Client: The target is human Tim13, a mitochondrial import inner membrane translocase subunit: MEGGFGSDFGGSGSGKLDPGLIMEQVKVQIAVANAQELLQRMTDKCFRKCIGKPGGSLDNSEQKCIAMCMDRYMDAWNTVSRAYNSRLQRERANM

The starting antibody Fv is: VH: QVQLVQSGAEVKKPGASVKVSCKAFGYDFTVYKLHWVRQAPGQGLEWVGWIRPEDGDTNYAQKFQGRVTMTRDTSISTAYMELSRLRSDDTAVYYCARFVAYQMALDIWGQGTMVTVSS VL: DIQMTQSPSSVSASVGDRVTIACRASESVLIFLNWYQQRPGKAPQLLIYAASTKASGVPSRFSGSGSGTDFTLTINSLQPEDFATYYCQQGMITWLTFGGGTKLEIK

Predicted complex (target, then binder):
Amino acid sequence: MEGGFGSDFGGSGSGKLDPGLIMEQVKVQIAVANAQELLQRMTDKCFRKCIGKPGGSLDNSEQKCIAMCMDRYMDAWNTVSRAYNSRLQRERANM
Amino acid sequence: QVQLVQSGAEVKKPGASVKVSCKAFGYDFTVYKLHWVRQAPGQGLEWVGWIRPEDGDTNYAQKFQGRVTMTRDTSISTAYMELSRLRSDDTAVYYCARFVAYQMALDIWGQGTMVTVSS
Amino acid sequence: DIQMTQSPSSVSASVGDRVTIACRASESVLIFLNWYQQRPGKAPQLLIYAASTKASGVPSRFSGSGSGTDFTLTINSLQPEDFATYYCQQGMITWLTFGGGTKLEIK
Repeated sequence: MEGGFGSDFGGSGSGKLDPGLIMEQVKVQIAVANAQELLQRMTDKCFRKCIGKPGGSLDNSEQKCIAMCMDRYMDAWNTVSRAYNSRLQRERANM
Repeated sequence: QVQLVQSGAEVKKPGASVKVSCKAFGYDFTVYKLHWVRQAPGQGLEWVGWIRPEDGDTNYAQKFQGRVTMTRDTSISTAYMELSRLRSDDTAVYYCARFVAYQMALDIWGQGTMVTVSS
Repeated sequence: DIQMTQSPSSVSASVGDRVTIACRASESVLIFLNWYQQRPGKAPQLLIYAASTKASGVPSRFSGSGSGTDFTLTINSLQPEDFATYYCQQGMITWLTFGGGTKLEIK
């Protein structure tokens, strides 16, 4: 899975860019890139941990190992995402 | 054959509790999270929460926090969802479904358990 | 939470028709968008995951596309068994959210 920044900073103003619209689009692109990179790193880590033989097909033991490894990384991802969103909401409410 | 088989329909009064079971066949019960999803009559799908059978860890939707308890017995490959202080708007079909992290999807669903809450 | 909006809420079509169903997420879910088919009186079944990957056994007439916030399910050459309700669901985070459903009815 590959992610990347789009160069599409949509502008609605003739001849000038709306800073608020640009920031929103940048936030979306950063979130996409970070999530894709994280998932690729998790997949690489789980393959390294679980796969003993290069190449070929996965046996049942390897498939189970990868499934459980990926599940734990997804938990960590969701935990971090929930904590971060909760912090942002409290900070916005305190402004 | 991989499947999830749920307990039978329940009729309950407001204020009571219900416990629905979900038994797994044909795969290693401890490898995948189980999610619970409900569907009120004529309505869409609503996520209730998940349990990780390996260690019993859980995560519940905020709406159900404090009223739902998810447990499992790995010796019989069975998960349970208990919902307390039932209200009439808890009337729904309750599904268990297996989550596969590398698909990030619910690939196998139980047949559903109708829970009816009426006075 | 990530809200999922489906359109249309229902559609009437005939056997052999092509139908397109849209799903919009309130924020990017990357490609982690799933489609489920629910036949009347039955449990949902996984149809498509990761926006465009067909689940095992799903006929070739089903296809999914999209990324970010906008996704589409297309059914080519409808068959009698395709008259069902279709749900999208974000799988990016494990507190899952579903679209409101699209009921596909025989005309």

What is the site like?

Consultant: It is helical, with hydrophobic target residues such as L38, M70 and W77 alongside charged ones such as K64, D71, R72 and D75. Every structure and binding effect here is predicted, and none is measured. Numbering runs sequentially along each chain. The start, our first working design, has no reliable modelled pose.

Client: The first trial is VH E54D. Do the prospects of binding survive it?

Consultant: Yes, about unchanged in the prediction. This CDR-H2 substitution shortens the side chain and keeps its negative charge. The pose stays unresolved, and we keep the start.

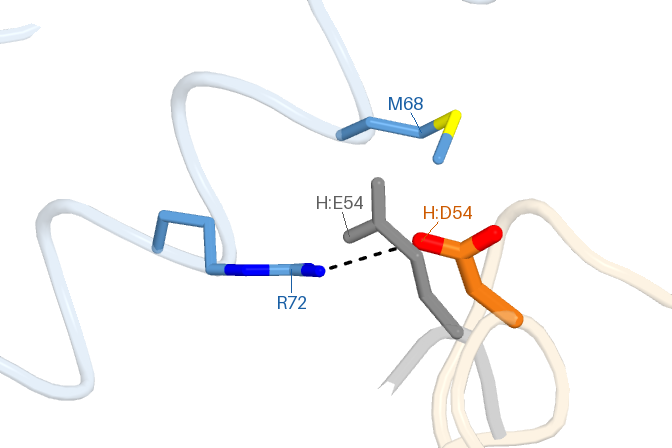
VH E54D is shown with target M68 and R72, the old side chain gray, the new orange and target residues blue. These views use one predicted model apiece and draw its polar contacts as dashes; a bond that most other predictions lack is treated as absent in the text.

Client: How does VH N59Q fare against the working design?

Consultant: It is predicted to fare equally poorly. The CDR-H2 amide grows by one carbon, with no dependable contacts to compare.

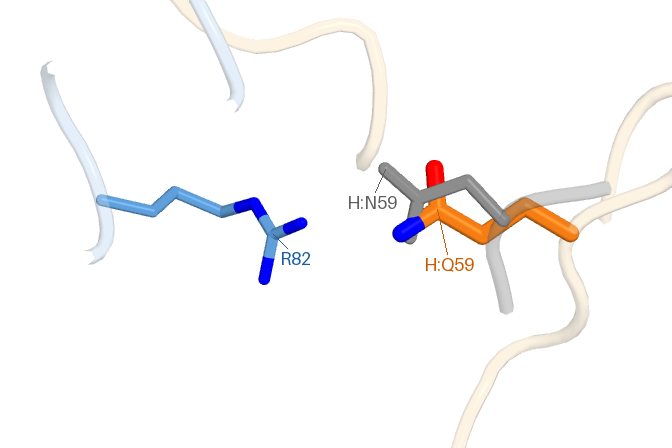
VH N59Q is shown with target R82.

Client: Suppose VH W50H and VL T94Q are present. Is the binder poorer?

Consultant: No, it is expected to be as poor as before. A smaller ring in CDR-H2 and a longer polar side chain in CDR-L3 leave its placement uncertain.

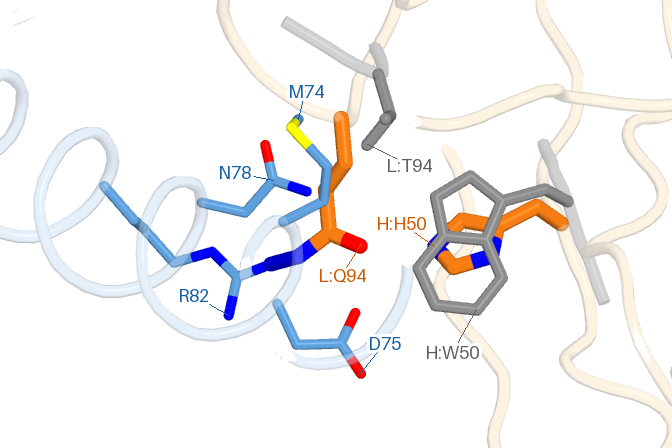
VH W50H and VL T94Q appear with target M74, D75, N78 and R82.

Client: Does the design hold up under VH A101V with VL T94D?

Consultant: Yes, but only at the same poor predicted level. The pair adds hydrophobic bulk to CDR-H3 and negative charge to CDR-L3 without settling the pose.

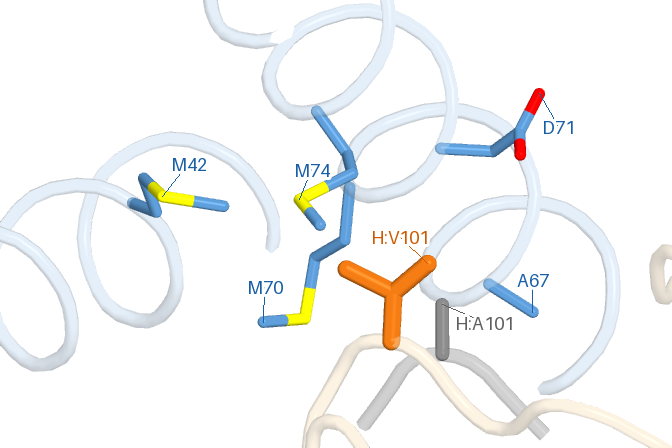
VH A101V appears with target M42, A67, M70, D71 and M74.

Client: Could you describe how VH T30Y with VL L30H fares?

Consultant: Equally poorly, by prediction. CDR-H1 gains an aromatic ring and CDR-L1 trades leucine for a more polar residue, but no clear interface forms.

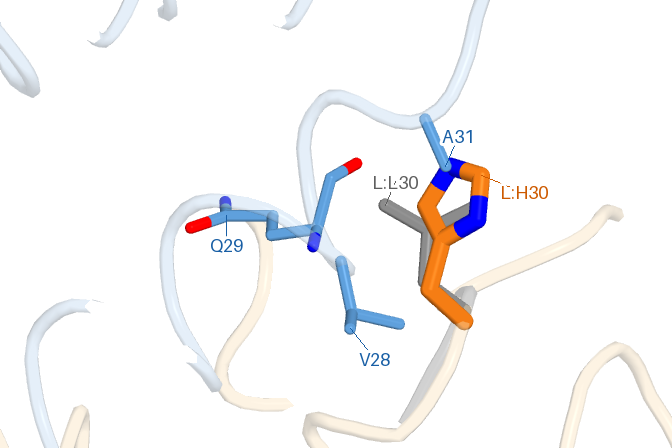
VL L30H appears with target V28, Q29 and A31, the old binder overlaid on the new pose.

Client: Suppose we make only VL L30Y. Is that a poorer binder?

Consultant: No, it is modelled as about the same. Tyrosine offers a broader packing surface than leucine, yet the binder remains unplaced.

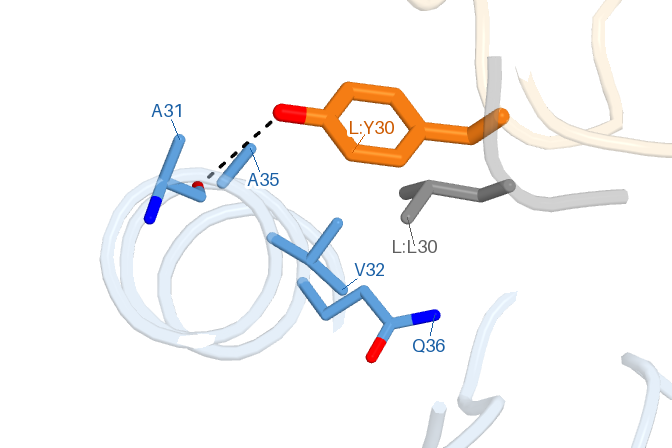
VL L30Y appears with target A31, V32, A35 and Q36.

Client: Does the design withstand VH Y102E with VL S28M?

Consultant: Yes, though its predicted binding stays just as poor. An acid replaces a CDR-H3 ring and methionine replaces a small CDR-L1 hydroxyl, still without a trustworthy pose.

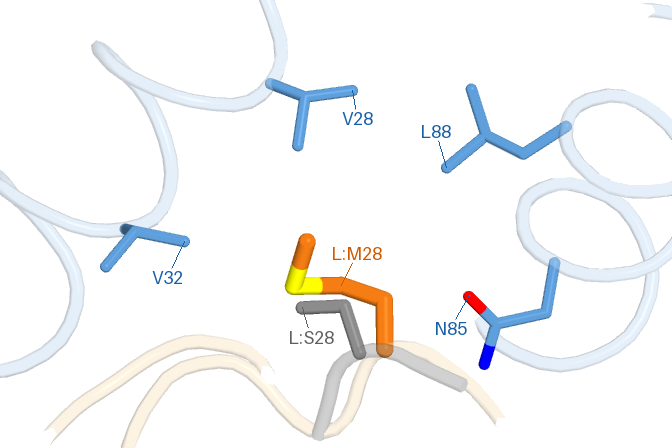
VL S28M appears with target V28, V32, N85 and L88, the old binder overlaid on the new pose.

Client: Briefly, how does VH V31M fare?

Consultant: As poorly as the working design, in the model. A longer, more flexible hydrophobic residue in CDR-H1 is not enough to anchor it.

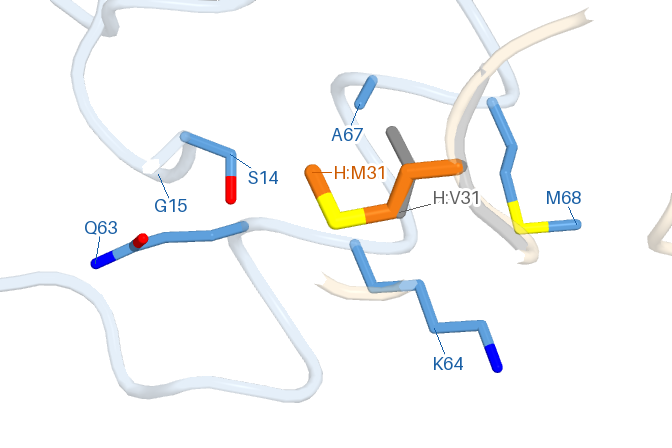
VH V31M appears with target residues including K64, A67 and M68, the old binder overlaid on the new pose.

Client: Suppose VH D28E and VH A101W come together. Is binding poorer?

Consultant: No, it is predicted to be equally poor. A longer CDR-H1 acid and a bulky CDR-H3 ring yield no interpretable contacts. The start remains the working design.

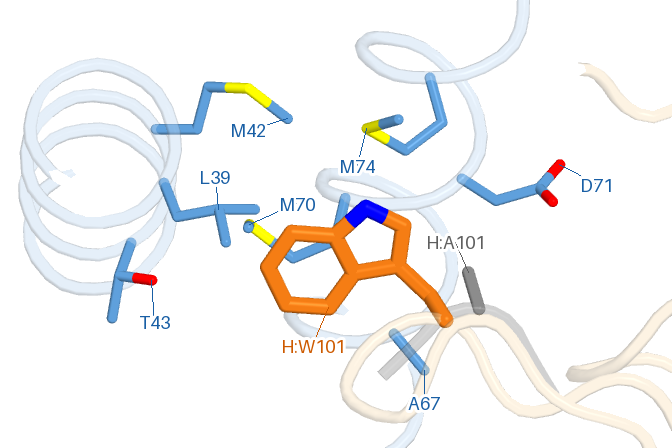
VH A101W appears with target residues including L39, M42, M70 and M74.

Client: Does the design tolerate VH A101V alone?

Consultant: Yes, and predicted binding improves. A pose emerges with valine against target A67, M70, D71 and M74, where its compact branch plausibly fills space that alanine cannot. The same substitution brings no gain alongside VL T94D, which suggests that aspartate cancels the benefit. VH A101V enters the working design.

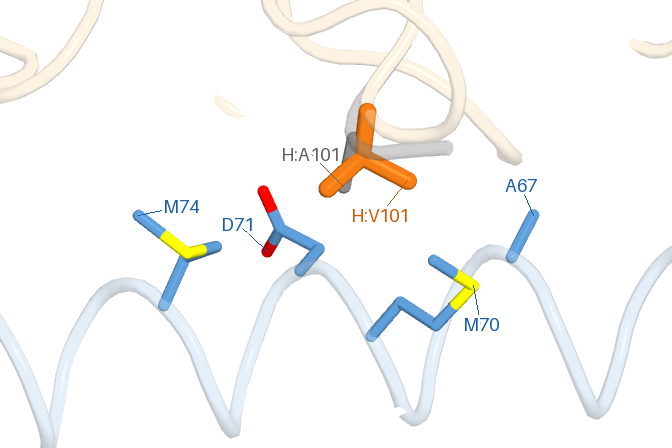
VH A101V appears with target A67, M70, D71 and M74.

Client: How does VH R52D with VL I93Q compare?

Consultant: It fares far worse in the prediction, and the pose is lost. VH R52, in CDR-H2, forms salt bridges with target D71 and D75 despite lying against the like-charged target R72. Aspartate would probably repel both acids. VL I93, in CDR-L3, only grazes target N78, so the charge reversal is the likelier cause, though this trial does not isolate it.

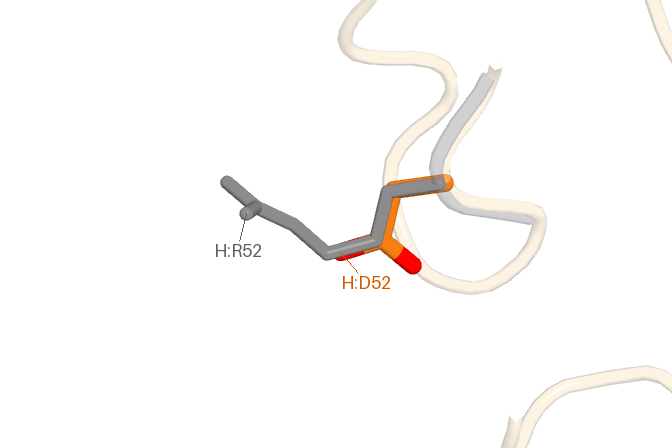
VH R52D appears with the old binder overlaid on the new pose and no target residue near enough to draw.

Client: Suppose VH E54D and VL M92L are present. Does the binder become poorer?

Consultant: No, it is predicted to be far better, and both join the working design. VH D54 keeps the glutamate's packing against target M68 and salt bridge to target R72. In CDR-L3, VL L92 rests on target W77 as methionine does, and adds a backbone hydrogen bond to target N78.

Elsewhere, VL I31 meets target V32 and framework VL S67 hydrogen-bonds to the backbone of target V28, although VL D70 approaches the like-charged target E24. Leucine may seat VL better, but neither substitution is tested alone in this background.

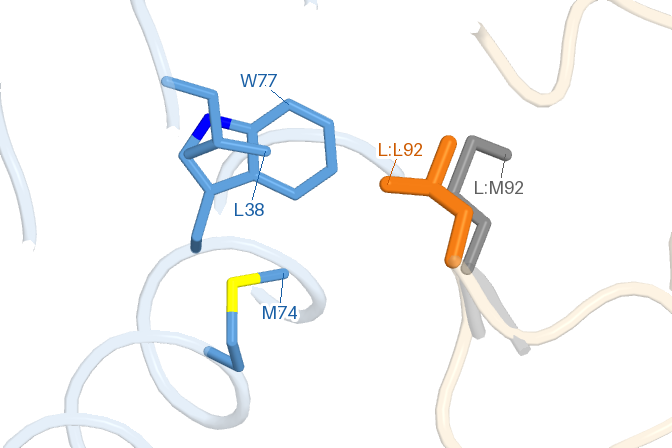
VL M92L appears with target L38, M74 and W77.

Client: Does binding survive VH V31M with VH Y102P intact?

Consultant: Yes, and it improves slightly in the model, so both carry forward. VH M31 packs against target K64 and A67, where valine meets target K64 and M68. VH P102 lies against target M70, which tyrosine only brushes. VH T30 gains a hydrogen bond to target K64, and VH V101 trades target A67 for M42. Proline may stiffen CDR-H3 helpfully, but the credit belongs to the pair.

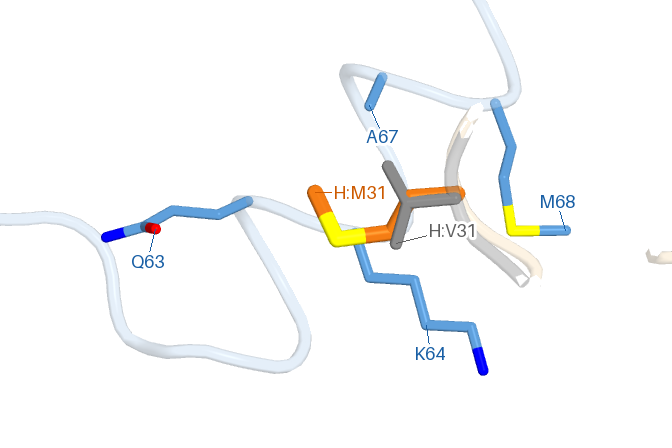
VH V31M appears with target Q63, K64, A67 and M68.

Client: How does VH K33L fare?

Consultant: Far worse, by prediction. This CDR-H1 lysine packs against target D71 and forms salt bridges with target D71 and D75. With leucine, no reliable pose remains, probably because a hydrophobic side chain cannot compensate those acids as they are buried.

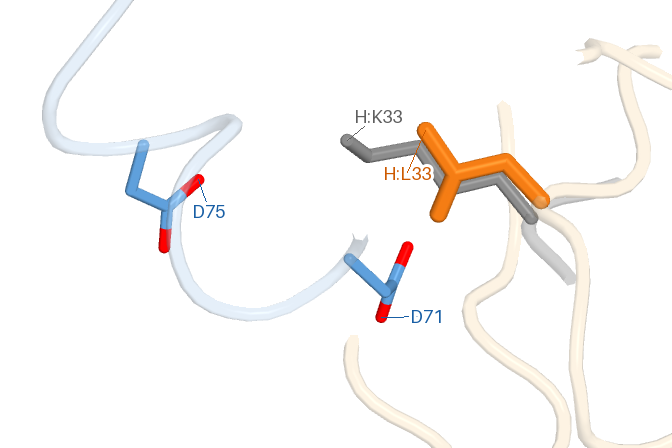
VH K33L appears with target D71 and D75.

Client: Suppose we add VH T30E and VL W95P. Is the binder poorer?

Consultant: No, it is expected to be about as good. VH E30 replaces the hydrogen bond to target K64 with a salt bridge, while VL P95 in CDR-L3 loses most of tryptophan's packing against target R82. VH W50 and VH V101 gain packing, but VH R52 loses its bridge to target D71. These changes may cancel, and the working design stays.

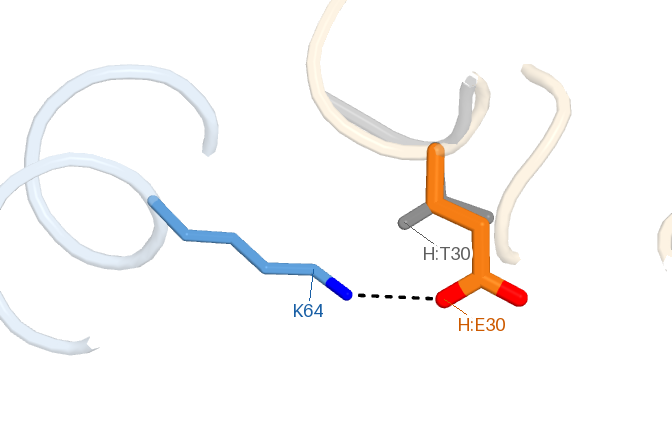
VH T30E appears with target K64.

Client: Does binding survive VH T30E with VH A105S?

Consultant: Yes, intact and about equal in the prediction. The bridge to target K64 again appears as the one from VH R52 to target D71 disappears. Neither alanine nor serine at this CDR-H3 position touches the target steadily. VH V101 gains contact with target M74, and VL W95 with target N78, without evident benefit. Neither substitution is kept.

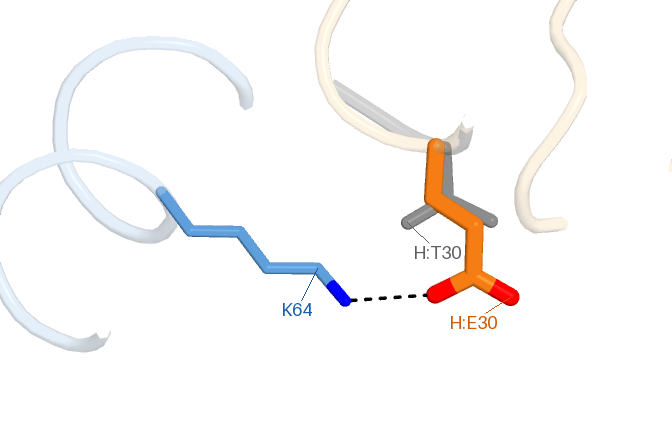
VH T30E is shown beside target K64.

Client: How does VL F32I fare against the working design?

Consultant: It is predicted to fare far worse. The CDR-L1 phenylalanine covers target A35, L38 and L39, whereas isoleucine scarcely reaches target L38. Contacts with target V28, V32 and M42 also go, despite new ones with target D71, N78 and R82. The ring's breadth seems to matter beyond hydrophobicity alone.

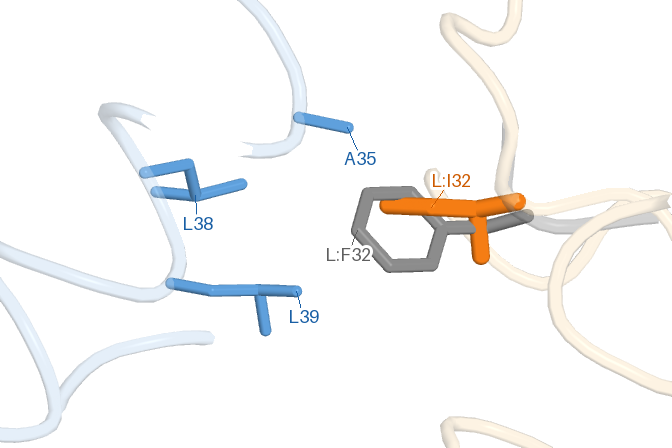
VL F32I appears with target A35, L38 and L39.

Client: Which design is best overall?

Consultant: The one carrying VH V31M, E54D, A101V and Y102P with VL M92L: VH: QVQLVQSGAEVKKPGASVKVSCKAFGYDFTMYKLHWVRQAPGQGLEWVGWIRPDDGDTNYAQKFQGRVTMTRDTSISTAYMELSRLRSDDTAVYYCARFVVPQMALDIWGQGTMVTVSS VL: DIQMTQSPSSVSASVGDRVTIACRASESVLIFLNWYQQRPGKAPQLLIYAASTKASGVPSRFSGSGSGTDFTLTINSLQPEDFATYYCQQGLITWLTFGGGTKLEIK

Its predicted binding is far better than the start's, with moderate confidence in the interface.

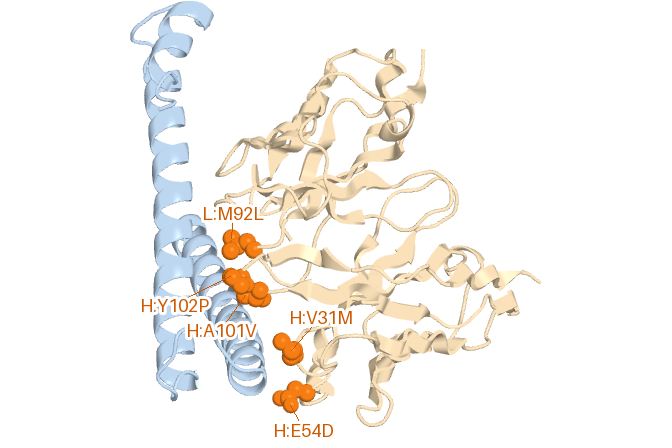
The final complex shows the target in pale blue, the binder in pale orange and side chains differing from the start as orange spheres.

Client: So what does this target want from a binder?

Consultant: The predictions favor positive side chains at VH 33 and VH 52, facing target D71 and D75, and an aromatic ring at VL 32 over target A35, L38 and L39. They also favor a compact hydrophobic residue, valine, at VH 101 near target M70. Leucine at VL 92, aspartate at VH 54 facing target R72, methionine at VH 31 and proline at VH 102 are supported only as paired substitutions.

They argue against removing those positive charges, shrinking the VL 32 ring and, more tentatively, putting an acid at VL 94. An extra salt bridge to target K64 brings no net predicted gain in either pairing, so judge each new contact alongside what the rest of the interface gives up.